Biochemist: The target is a helix-turn-helix domain-containing protein: MDAPEPSLTRHAALEPLLSVTELADYLGVPVQTVYDWRVHGKGPRAYRFGRRIKFAVSDVAAWLEARRDPPPSPPPGPVVPRRG

The starting binder is a nanobody: EVQLLESGGGEVQPGGSLRLSCAASGFTSSIRLYSWYRQAPGKQREWVSTINRRGSTYYAESVKGRFTISRDNAKNTLYLQMSSLRAEDTAVYYCAAITIVLDGSGSHLDKVYFYWGQGTLVTVKP

Co-folded model of the target and the binder:
């Protein structure tokens, strides 16, 4: 047990949170894909509310940005997507 | 490849309205998410709003009720209608298109591409 999970009181007002099925719909992927991410320790940061798991859209966005691949041609300063 | 071109930025008074546009061209059929981001001077870029392929819309709490994201599929154009503008909305607004490719099993992300527009400045004068 490393660090405690972060609270819902971040720098802004409470964000809308997505359930697993809502995250799957948000990304356009099968629900099982999101569950597989959870099983393998992958995917966006999640918050636990008892047995429920929720995702903040801003954390989903950050997770996608951390995984981005470099563009095929880097005309306007591509961001470094080393963790794709 | 996807190219994005933003327009519609400018100066407005508090309480005013603006509509931002983002024209997408190229291989747009693989895009899963269209988003708006903004970056105020001296701050990190922050997420504002997203519309997914199915047309579901999502908003940061700070803009909910004031901003509306929409998309015209026939024109491949993303919009952000901003109303009740405040000084804290002053920022460069960026359109983003996100492509997500799953691996052959469908269980893992294979590739994630972000395509960005050049940004359009919105200034809300006090």
């Amino acid at each position: 047990m490393d660090a405690p999970e972060p609270s819902l009181t971040r720098h802004a007002a409470l964000e809308p949170l997505l359930s697993v099925t809502e995250l799957a719909d948000y990304l356009g992927v099968p629900v099982q894909t999101v569950y597989d991410w959870r099983v393998h320790g992958k995917g966006p940061r999640a918050y636990r509310f008892g047995r429920r798991i929720k995702f903040a859209v801003s954390d989903v966005a950050a997770w996608l940005e951390a995984r981005r691949d470099p563009p095929p041609s880097p005309p306007p300063g591509p961001v470094v997507p080393r963790r794709g | 490849e996807v190219q994005l071109l933003e327009s519609g930025g400018g100066e407005v008074q508090p309480g005013g309205s603006l509509r931002l546009s983002c024209a997408a061209s190229g291989f747009t059929s693989s895009i899963r998410l269209y988003s708006w981001y903004r970056q105020a001077p001296g701050k990190q870029r922050e997420w504002v709003s997203t519309i997914n392929r199915r047309g579901s819309t999502y908003y940061a709490e700070s803009v909910k009720g004031r901003f509306t994201i929409s998309r015209d599929n026939a024109k491949n154009t993303l919009y952000l209608q901003m109303s009740s503008l405040r000084a804290e909305d002053t920022a460069v607004y960026y359109c983003a298109a996100i492509t997500i490719v799953l691996d052959g099993s469908g269980s893992h992300l294979d590739k994630v591409y972000f395509y960005w527009g050049q940004g359009t400045l919105v200034t809300v004068k006090p």

Structural biologist: Every structure and binding outcome we discuss is a computed prediction, not a measurement.

Biochemist: Numbering sequentially along each chain, the first design changes the binder's aspartate 110 to serine. This CDR3 aspartate only grazes target Asp69. What does that do to the strength of the complex?

Structural biologist: Nothing notable is predicted, so the starting design remains the current lead. Serine grazes Asp69 too. Binder Ile100 and Tyr115 gain contact with target Leu27 and Pro72, respectively, while binder His108 stops resting against target Lys42. The aspartate probably contributes little.

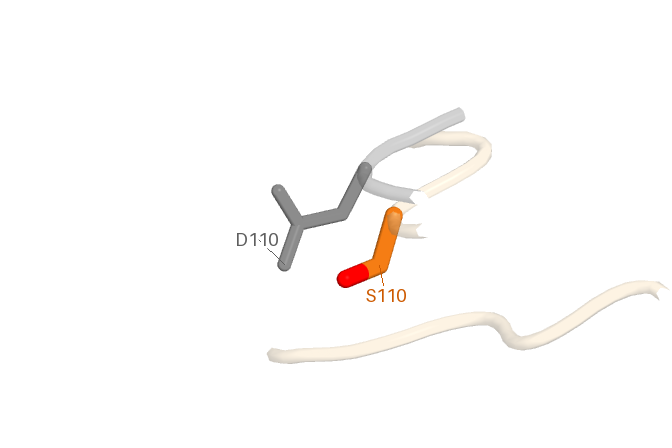
Aspartate 110 to serine, with the old side chain gray and the new one orange; target residues, blue in close-ups, are too distant to appear here. Each close-up shows one of several predicted models, with close polar atoms joined by dashes; the text counts only contacts that most of the models share.

Biochemist: In CDR3, Ile100 rests against target Leu64. Would isoleucine 100 to threonine be a step backward?

Structural biologist: Yes, predicted binding worsens, so isoleucine stays. The variant cannot be placed reliably on the target. My inference is that the smaller, more polar threonine covers that helical leucine poorly.

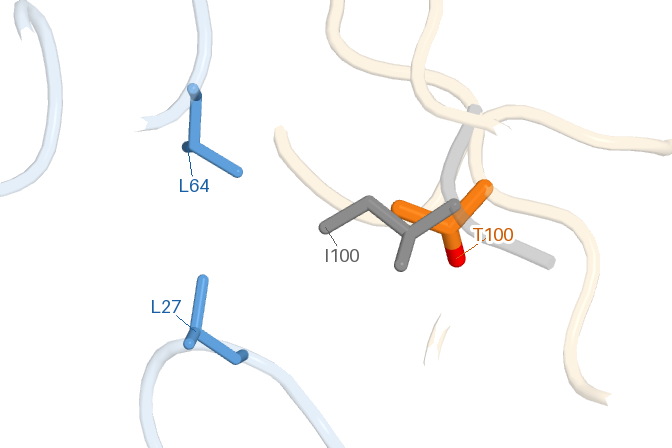
Isoleucine 100 to threonine, with target Leu27 and Leu64.

Biochemist: Back to the residue that grazes target Asp69: would you keep or drop aspartate 110 to glutamate?

Structural biologist: Either way, modelled binding hardly shifts, and the current lead stands. Glutamate finds no lasting partner, and binder Val112 loses a backbone hydrogen bond to target Asp69. As with serine, this suggests a peripheral, tolerant position.

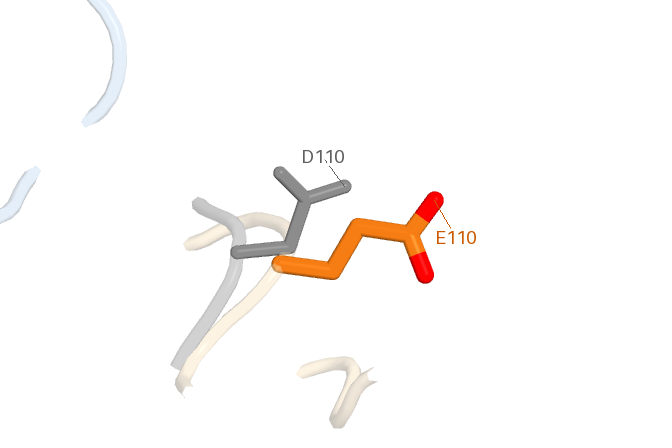
Aspartate 110 to glutamate, with no target residue near enough to draw.

Biochemist: Binder Ser107 hydrogen-bonds to target Asp36 and, through its own backbone, to Trp37. Its neighbor His108 lies against target Lys42 and hydrogen-bonds to it. Is serine 107 to tyrosine with histidine 108 to phenylalanine an upgrade?

Structural biologist: No, it's a predicted sideways move, and neither is kept. Tyr107 leans on target Asp36 and Phe108 on target His40. Binder Asn52 and Glu61 gain packing with target Tyr26 and Leu14, while binder Leu109 loses its backbone bond to target Arg67. New packing may offset the lost hydrogen bonds.

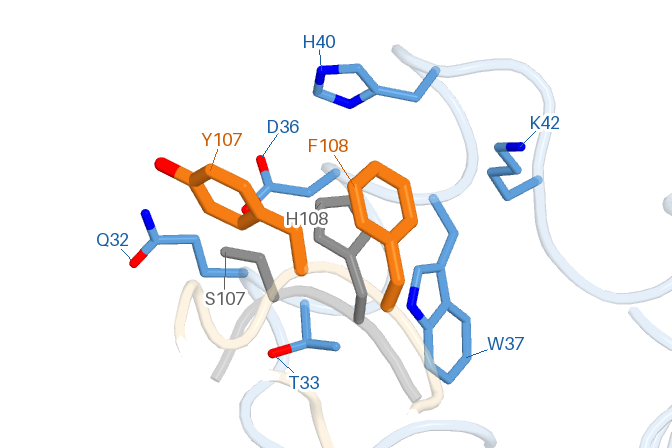
Serine 107 to tyrosine and histidine 108 to phenylalanine, with target residues including Asp36, Trp37, His40 and Lys42.

Biochemist: In CDR2, Thr50 touches target Tyr26 and hydrogen-bonds to it. Describe how the threonine 50 to methionine design binds compared with the current lead.

Structural biologist: It is expected to bind more weakly and is set aside. Its contacts are uncertain, but methionine lacks the hydroxyl and may be too long for the space beside that tyrosine.

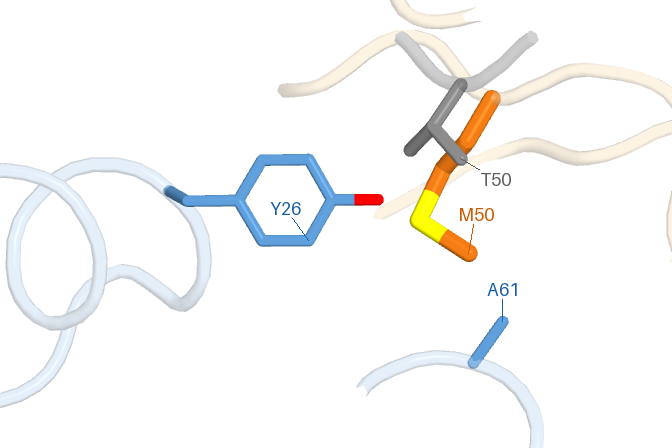
Threonine 50 to methionine, with target Tyr26 and Ala61.

Biochemist: Binder Arg54 forms a salt bridge with target Asp25, and Ile100 meets target Leu64. Does arginine 54 to histidine with isoleucine 100 to arginine push affinity up or down?

Structural biologist: Far down in the prediction, so both are dropped. No dependable arrangement emerges. A charge beside the hydrophobic Leu64 could be costly, as could losing the salt bridge, but this design cannot separate the effects.

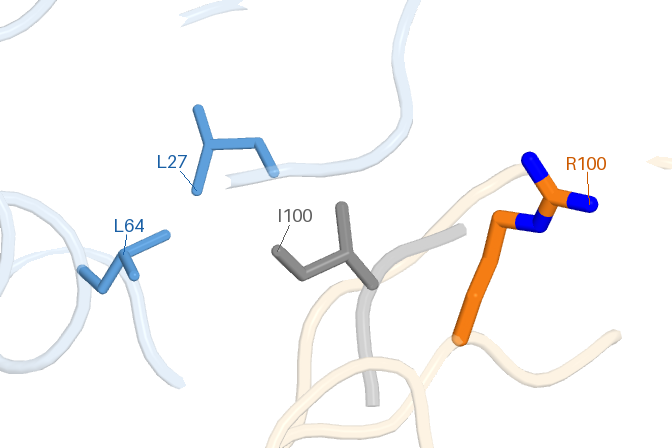
Isoleucine 100 to arginine, overlaid on the earlier design's pose, with target Leu27 and Leu64.

Biochemist: Next is threonine 50 to isoleucine with serine 56 to arginine. Thr50 hydrogen-bonds to target Tyr26, while Ser56 just brushes target Asp25. What does the pair do to the complex?

Structural biologist: It weakens it in the model, and neither is adopted. The placement is too uncertain to read contacts. Isoleucine, like methionine, removes the hydroxyl at position 50, a possible common cause, though the bulky arginine may contribute.

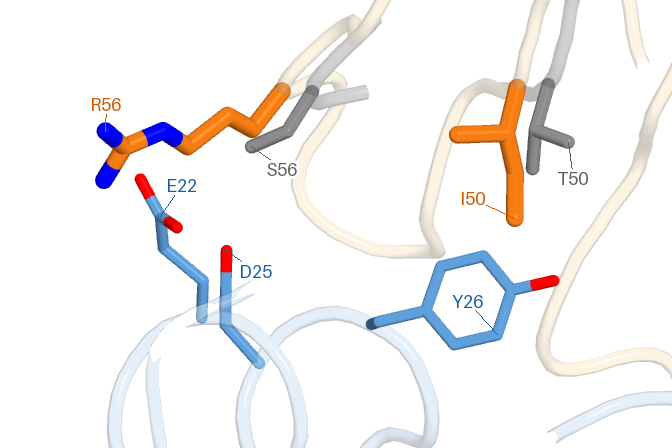
Threonine 50 to isoleucine and serine 56 to arginine, with target Glu22, Asp25 and Tyr26.

Biochemist: Binder Leu109 nestles among target Trp37, Trp63 and Arg67, with a backbone hydrogen bond to that arginine, and binder Tyr113 lies against target Asp69. Would leucine 109 to phenylalanine with tyrosine 113 to leucine be a step backward?

Structural biologist: No, the prediction is more like standing still, so the current lead holds. The binder shifts, leaving Phe109 skimming target Lys42 and Leu113 skimming target Pro70. Binder Ser107 loses its bonds to target Asp36 and Trp37, and His108 its packing against target Lys42. The contacts don't explain why this costs so little.

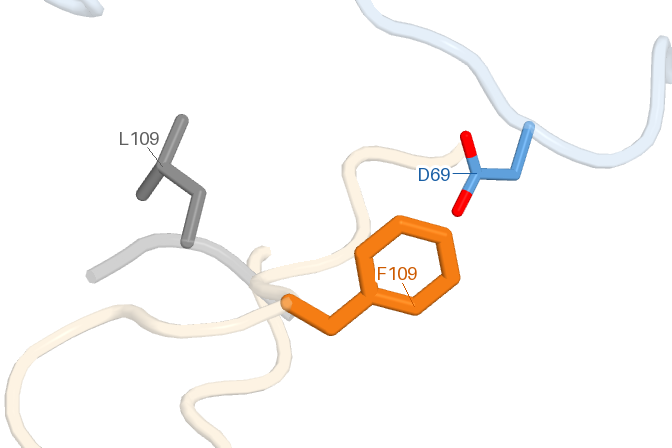
Leucine 109 to phenylalanine, with the old binder overlaid on the new pose and target Asp69 drawn.

Biochemist: In CDR1, Leu33 sits against target Tyr26. Would you keep or drop leucine 33 to glycine?

Structural biologist: Drop it; predicted binding suffers greatly. There is no trustworthy structure to inspect, but glycine removes the side chain altogether, probably leaving a gap beside the tyrosine and loosening the loop.

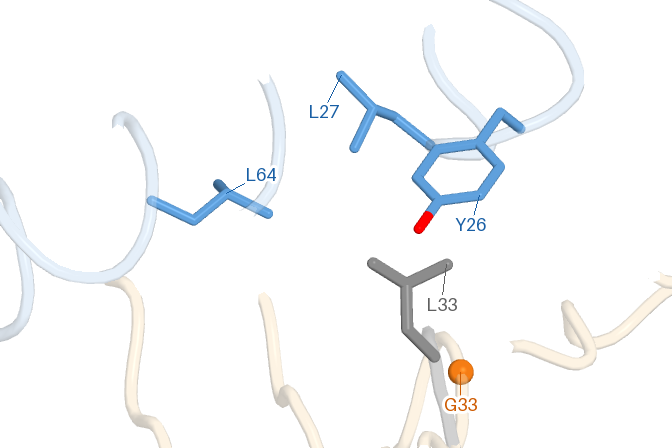
Leucine 33 to glycine, overlaid on the earlier design's pose, with target Tyr26, Leu27 and Leu64.

Biochemist: Binder Gly104 has no steady partner, while Leu109 contacts target Trp37, Trp63 and Arg67. Is glycine 104 to serine with leucine 109 to isoleucine an upgrade?

Structural biologist: Yes, it's a predicted upgrade, and this design becomes the current lead. Ser104 has no steady partner either. Ile109 keeps leucine's packing, without the backbone bond to Arg67. Binder Trp47, Tyr58 and Glu61 gain contact with target Ser58, Val57 and Leu14, respectively, while binder Ser107 loses its bonds to target Asp36 and Trp37, and His108 its packing against target Lys42. Isoleucine's different branching may seat the binder better, but neither replacement is tested alone.

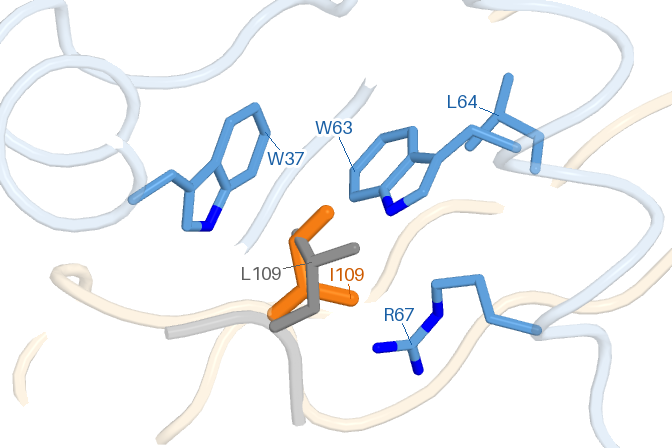
Leucine 109 to isoleucine, with target Trp37, Trp63, Leu64 and Arg67.

Biochemist: Binder Arg54 pairs with target Asp25, and Phe114 in CDR3 covers target Leu64, Glu65 and Arg68. Describe how arginine 54 to serine with phenylalanine 114 to proline compares with the current lead.

Structural biologist: It binds more weakly in the model, so neither is retained. Ser54 scarcely reaches Asp25, and Pro114 keeps only Arg68. Binder Leu33, Tyr37 and Ile98 gain packing, but Val112 loses contact with target Arg68 and its backbone-to-backbone bond with target Asp69. Proline may distort this stretch as well as removing the aromatic ring, though its effect isn't isolated.

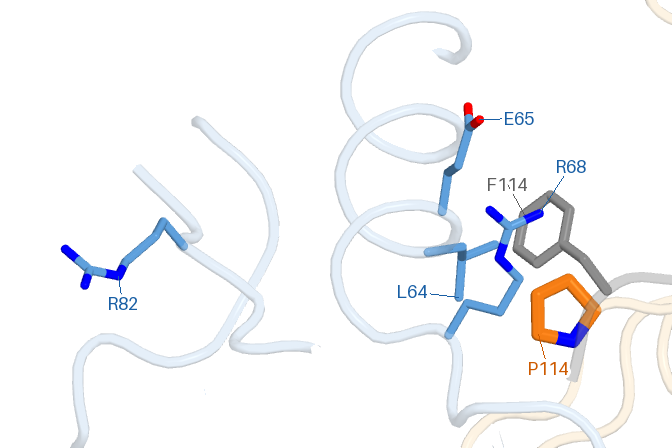
Phenylalanine 114 to proline, with target Leu64, Glu65, Arg68 and Arg82.

Biochemist: In CDR2, Asn52 hydrogen-bonds to the backbone of target Asp25 and touches target Tyr26. I'd welcome your opinion on whether asparagine 52 to histidine pushes affinity up or down.

Structural biologist: Up, by a large predicted margin, so histidine joins the current lead. His52 lies against Tyr26 and hydrogen-bonds to that residue's backbone. The binder shifts, and its Arg32 trades a bond to the backbone of target Gly28 for one to that of Asp25, while settling against target Leu27. Binder Ile109 also reaches target Val29, although Thr50 loses its hydrogen bond to target Tyr26. The histidine ring, offering both a flat face and hydrogen bonding, plausibly allows a closer fit around this helix end.

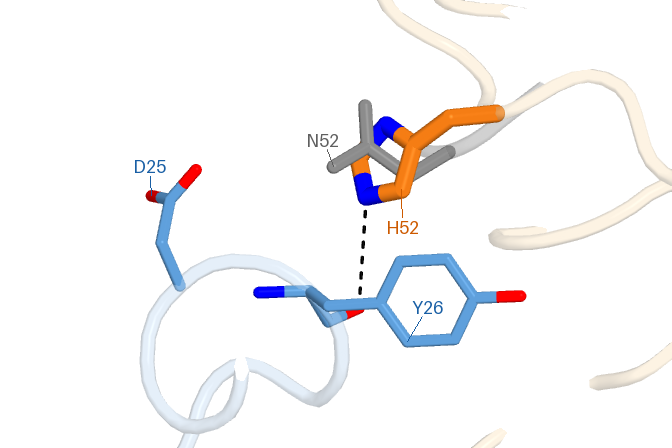
Asparagine 52 to histidine, with target Asp25 and Tyr26.

Biochemist: Binder Phe114 still covers target Leu64, Glu65 and Arg68. What does phenylalanine 114 to aspartate do to the strength of the complex?

Structural biologist: It is predicted to weaken it severely, so phenylalanine stays. The new contacts can't be assigned, but aspartate would put a negative charge near Glu65. Like proline, it also removes a broad nonpolar surface that this helix seems to favor.

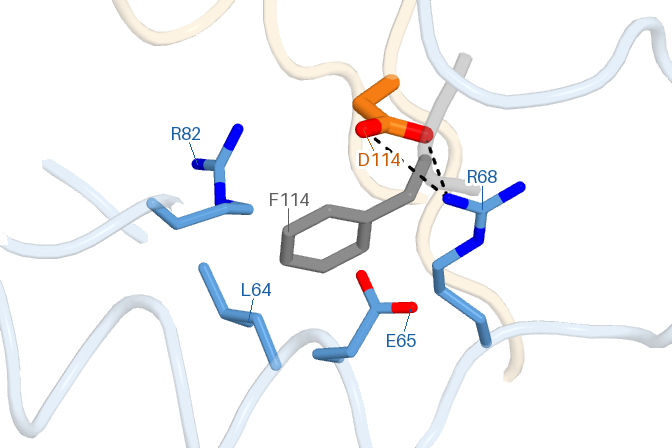
Phenylalanine 114 to aspartate, with target Leu64, Glu65, Arg68 and Arg82.

Biochemist: Would arginine 54 to asparagine, at the salt bridge with target Asp25, be a step backward?

Structural biologist: No, computed binding stays about level, and the current lead keeps arginine. Asn54 makes no lasting contact, and binder Tyr115 slips off target Pro71. The salt bridge looks dispensable here, perhaps because water competes for it. That casts suspicion on the partner replacements in the earlier position 54 designs, although those came from different leads.

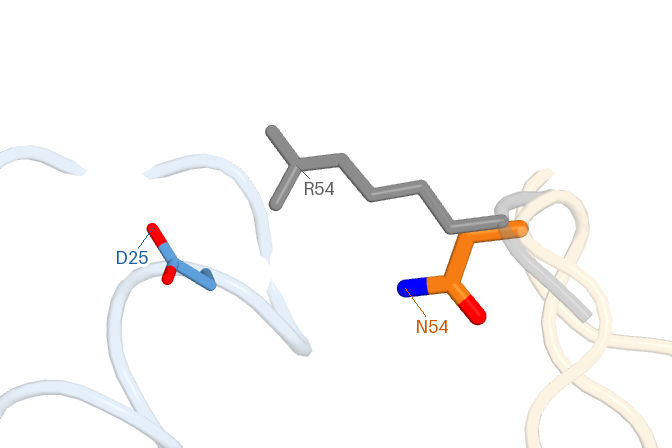
Arginine 54 to asparagine, with target Asp25.

Biochemist: In CDR2, Tyr58 fits against target Pro16, Leu18, Tyr26 and Val57. Would you keep or drop tyrosine 58 to aspartate?

Structural biologist: Drop it; modelled binding falls sharply. Asp58 retains only Val57, and binder Tyr115 loses target Pro71. A short, charged side chain is probably a poor match for this broad hydrophobic patch.

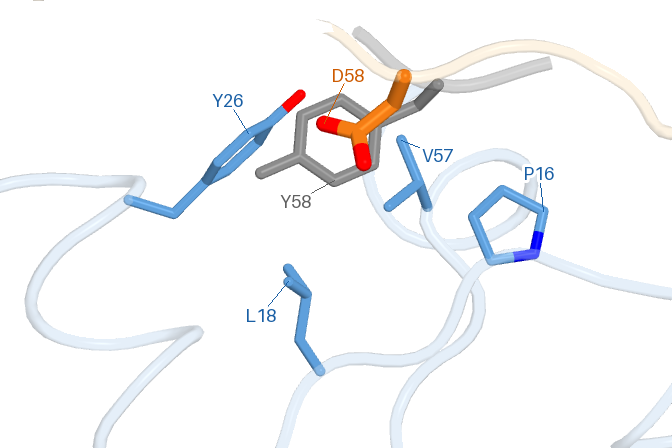
Tyrosine 58 to aspartate, with target Pro16, Leu18, Tyr26 and Val57.

Biochemist: Is leucine 33 to serine with tyrosine 58 to threonine an upgrade? Both original residues touch target Tyr26, with Tyr58 spanning the rest of that patch.

Structural biologist: No, it's a large predicted downgrade, and both are discarded. The model settles on no convincing placement. Each replacement substitutes a small polar group for a larger packing surface, so either or both could be responsible.

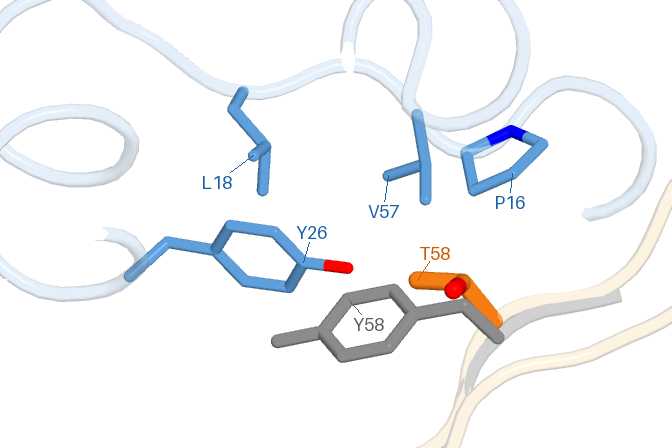
Tyrosine 58 to threonine, overlaid on the earlier design's pose, with target Pro16, Leu18, Tyr26 and Val57.

Biochemist: At that same patch, describe how tyrosine 58 to serine alone compares with the current lead.

Structural biologist: It is expected to bind far more weakly, so tyrosine remains. The bound geometry is unresolved. Since serine is uncharged and has a hydroxyl, the likely problem it shares with aspartate is the missing ring.

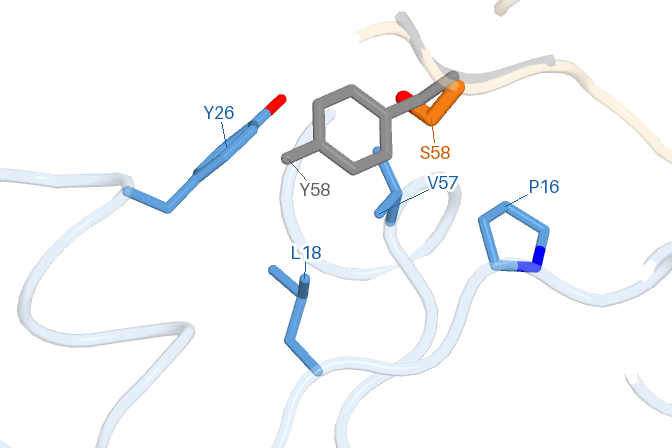
Tyrosine 58 to serine, overlaid on the earlier design's pose, with target Pro16, Leu18, Tyr26 and Val57.

Biochemist: Binder Tyr58 spans that patch, while His108 now only brushes target Thr33. Does tyrosine 58 to methionine with histidine 108 to glutamine push affinity up or down?

Structural biologist: Steeply down, by prediction, so neither is carried forward. Met58 holds target Pro16 and Val57 but misses Leu18 and Tyr26, and Gln108 skims target Thr33, Asp36 and Trp37. The binder shifts, its Arg32 meeting target Gly28 while its Tyr113 and Tyr115 leave target Pro70 and Pro71. Hydrophobicity without a ring may be insufficient at position 58, though glutamine could share the blame.

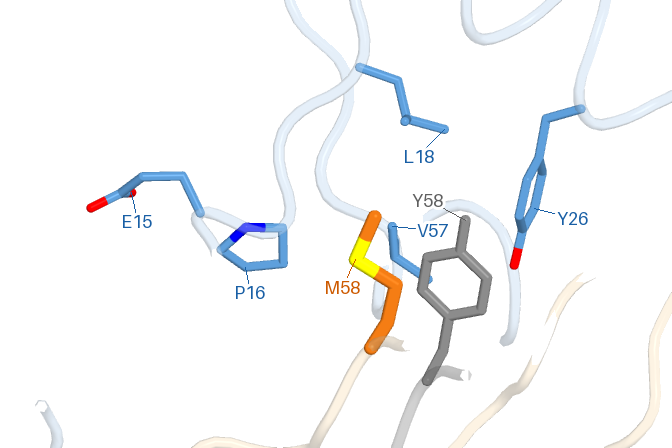
Tyrosine 58 to methionine, with target Glu15, Pro16, Leu18, Tyr26 and Val57.

Biochemist: In CDR1, Arg32 hydrogen-bonds to the backbone of target Asp25, Tyr26 and Leu27, and lies along Leu27. What does arginine 32 to tyrosine do to the complex?

Structural biologist: It greatly weakens it in the prediction, so arginine is kept. No reliable binding mode emerges. Arginine's positive, hydrogen-donating tip suits the exposed carbonyls at a helix end, and tyrosine probably cannot reproduce that network.

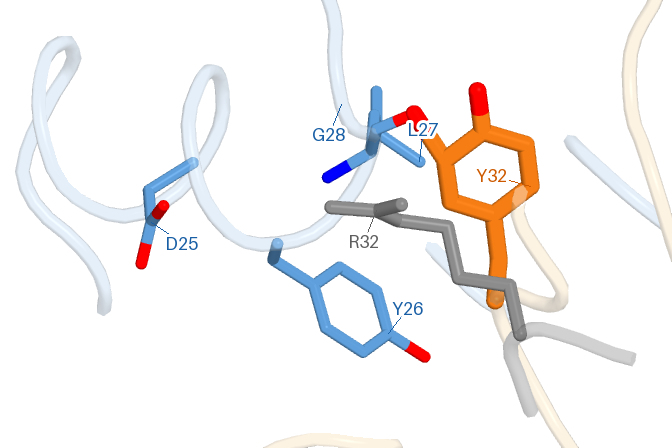
Arginine 32 to tyrosine, with target Asp25, Tyr26, Leu27 and Gly28.

Biochemist: Which design is best overall?

Structural biologist: The one combining asparagine 52 to histidine, glycine 104 to serine and leucine 109 to isoleucine. It is predicted to bind far better than the start, with a confidently modelled interface.

Its sequence is: EVQLLESGGGEVQPGGSLRLSCAASGFTSSIRLYSWYRQAPGKQREWVSTIHRRGSTYYAESVKGRFTISRDNAKNTLYLQMSSLRAEDTAVYYCAAITIVLDSSGSHIDKVYFYWGQGTLVTVKP

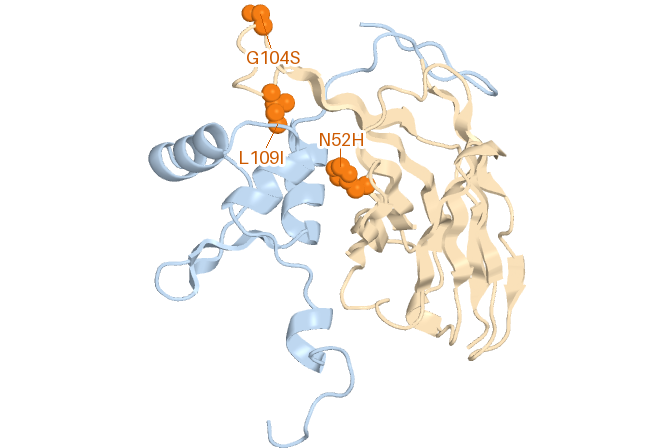
The whole final complex, with the target pale blue, the binder pale orange and the side chains that differ from the start as orange spheres.

Biochemist: What does this target want from a binder?

Structural biologist: The predictions favor enclosing target Tyr26 and the end of its helix. On the binder, that means histidine at 52 for packing and a bond to the target backbone, arginine at 32 for further backbone bonds, a hydrophobic leucine at 33, and tyrosine's ring at 58 to span target Pro16, Leu18, Tyr26 and Val57.

They also favor nonpolar CDR3 side chains along the helix around target Leu64: Ile100, Phe114 and Val112, whose backbone pairs with target Asp69. Binder Ile109 fits against target Trp37 and Trp63, though its benefit appears only in combination with Ser104. Binder positions 54, 107, 108 and 110 each tolerate some change.

The predictions argue against stripping away the side chain at 33, putting small or charged residues at 58, polar ones at 100, aspartate or proline at 114, or tyrosine at 32. Larger nonpolar residues at 50 also look unfavorable, at least in the starting design. Overall, they favor hydrophobic coverage and hydrogen bonds to the target backbone over the salt bridge to target Asp25.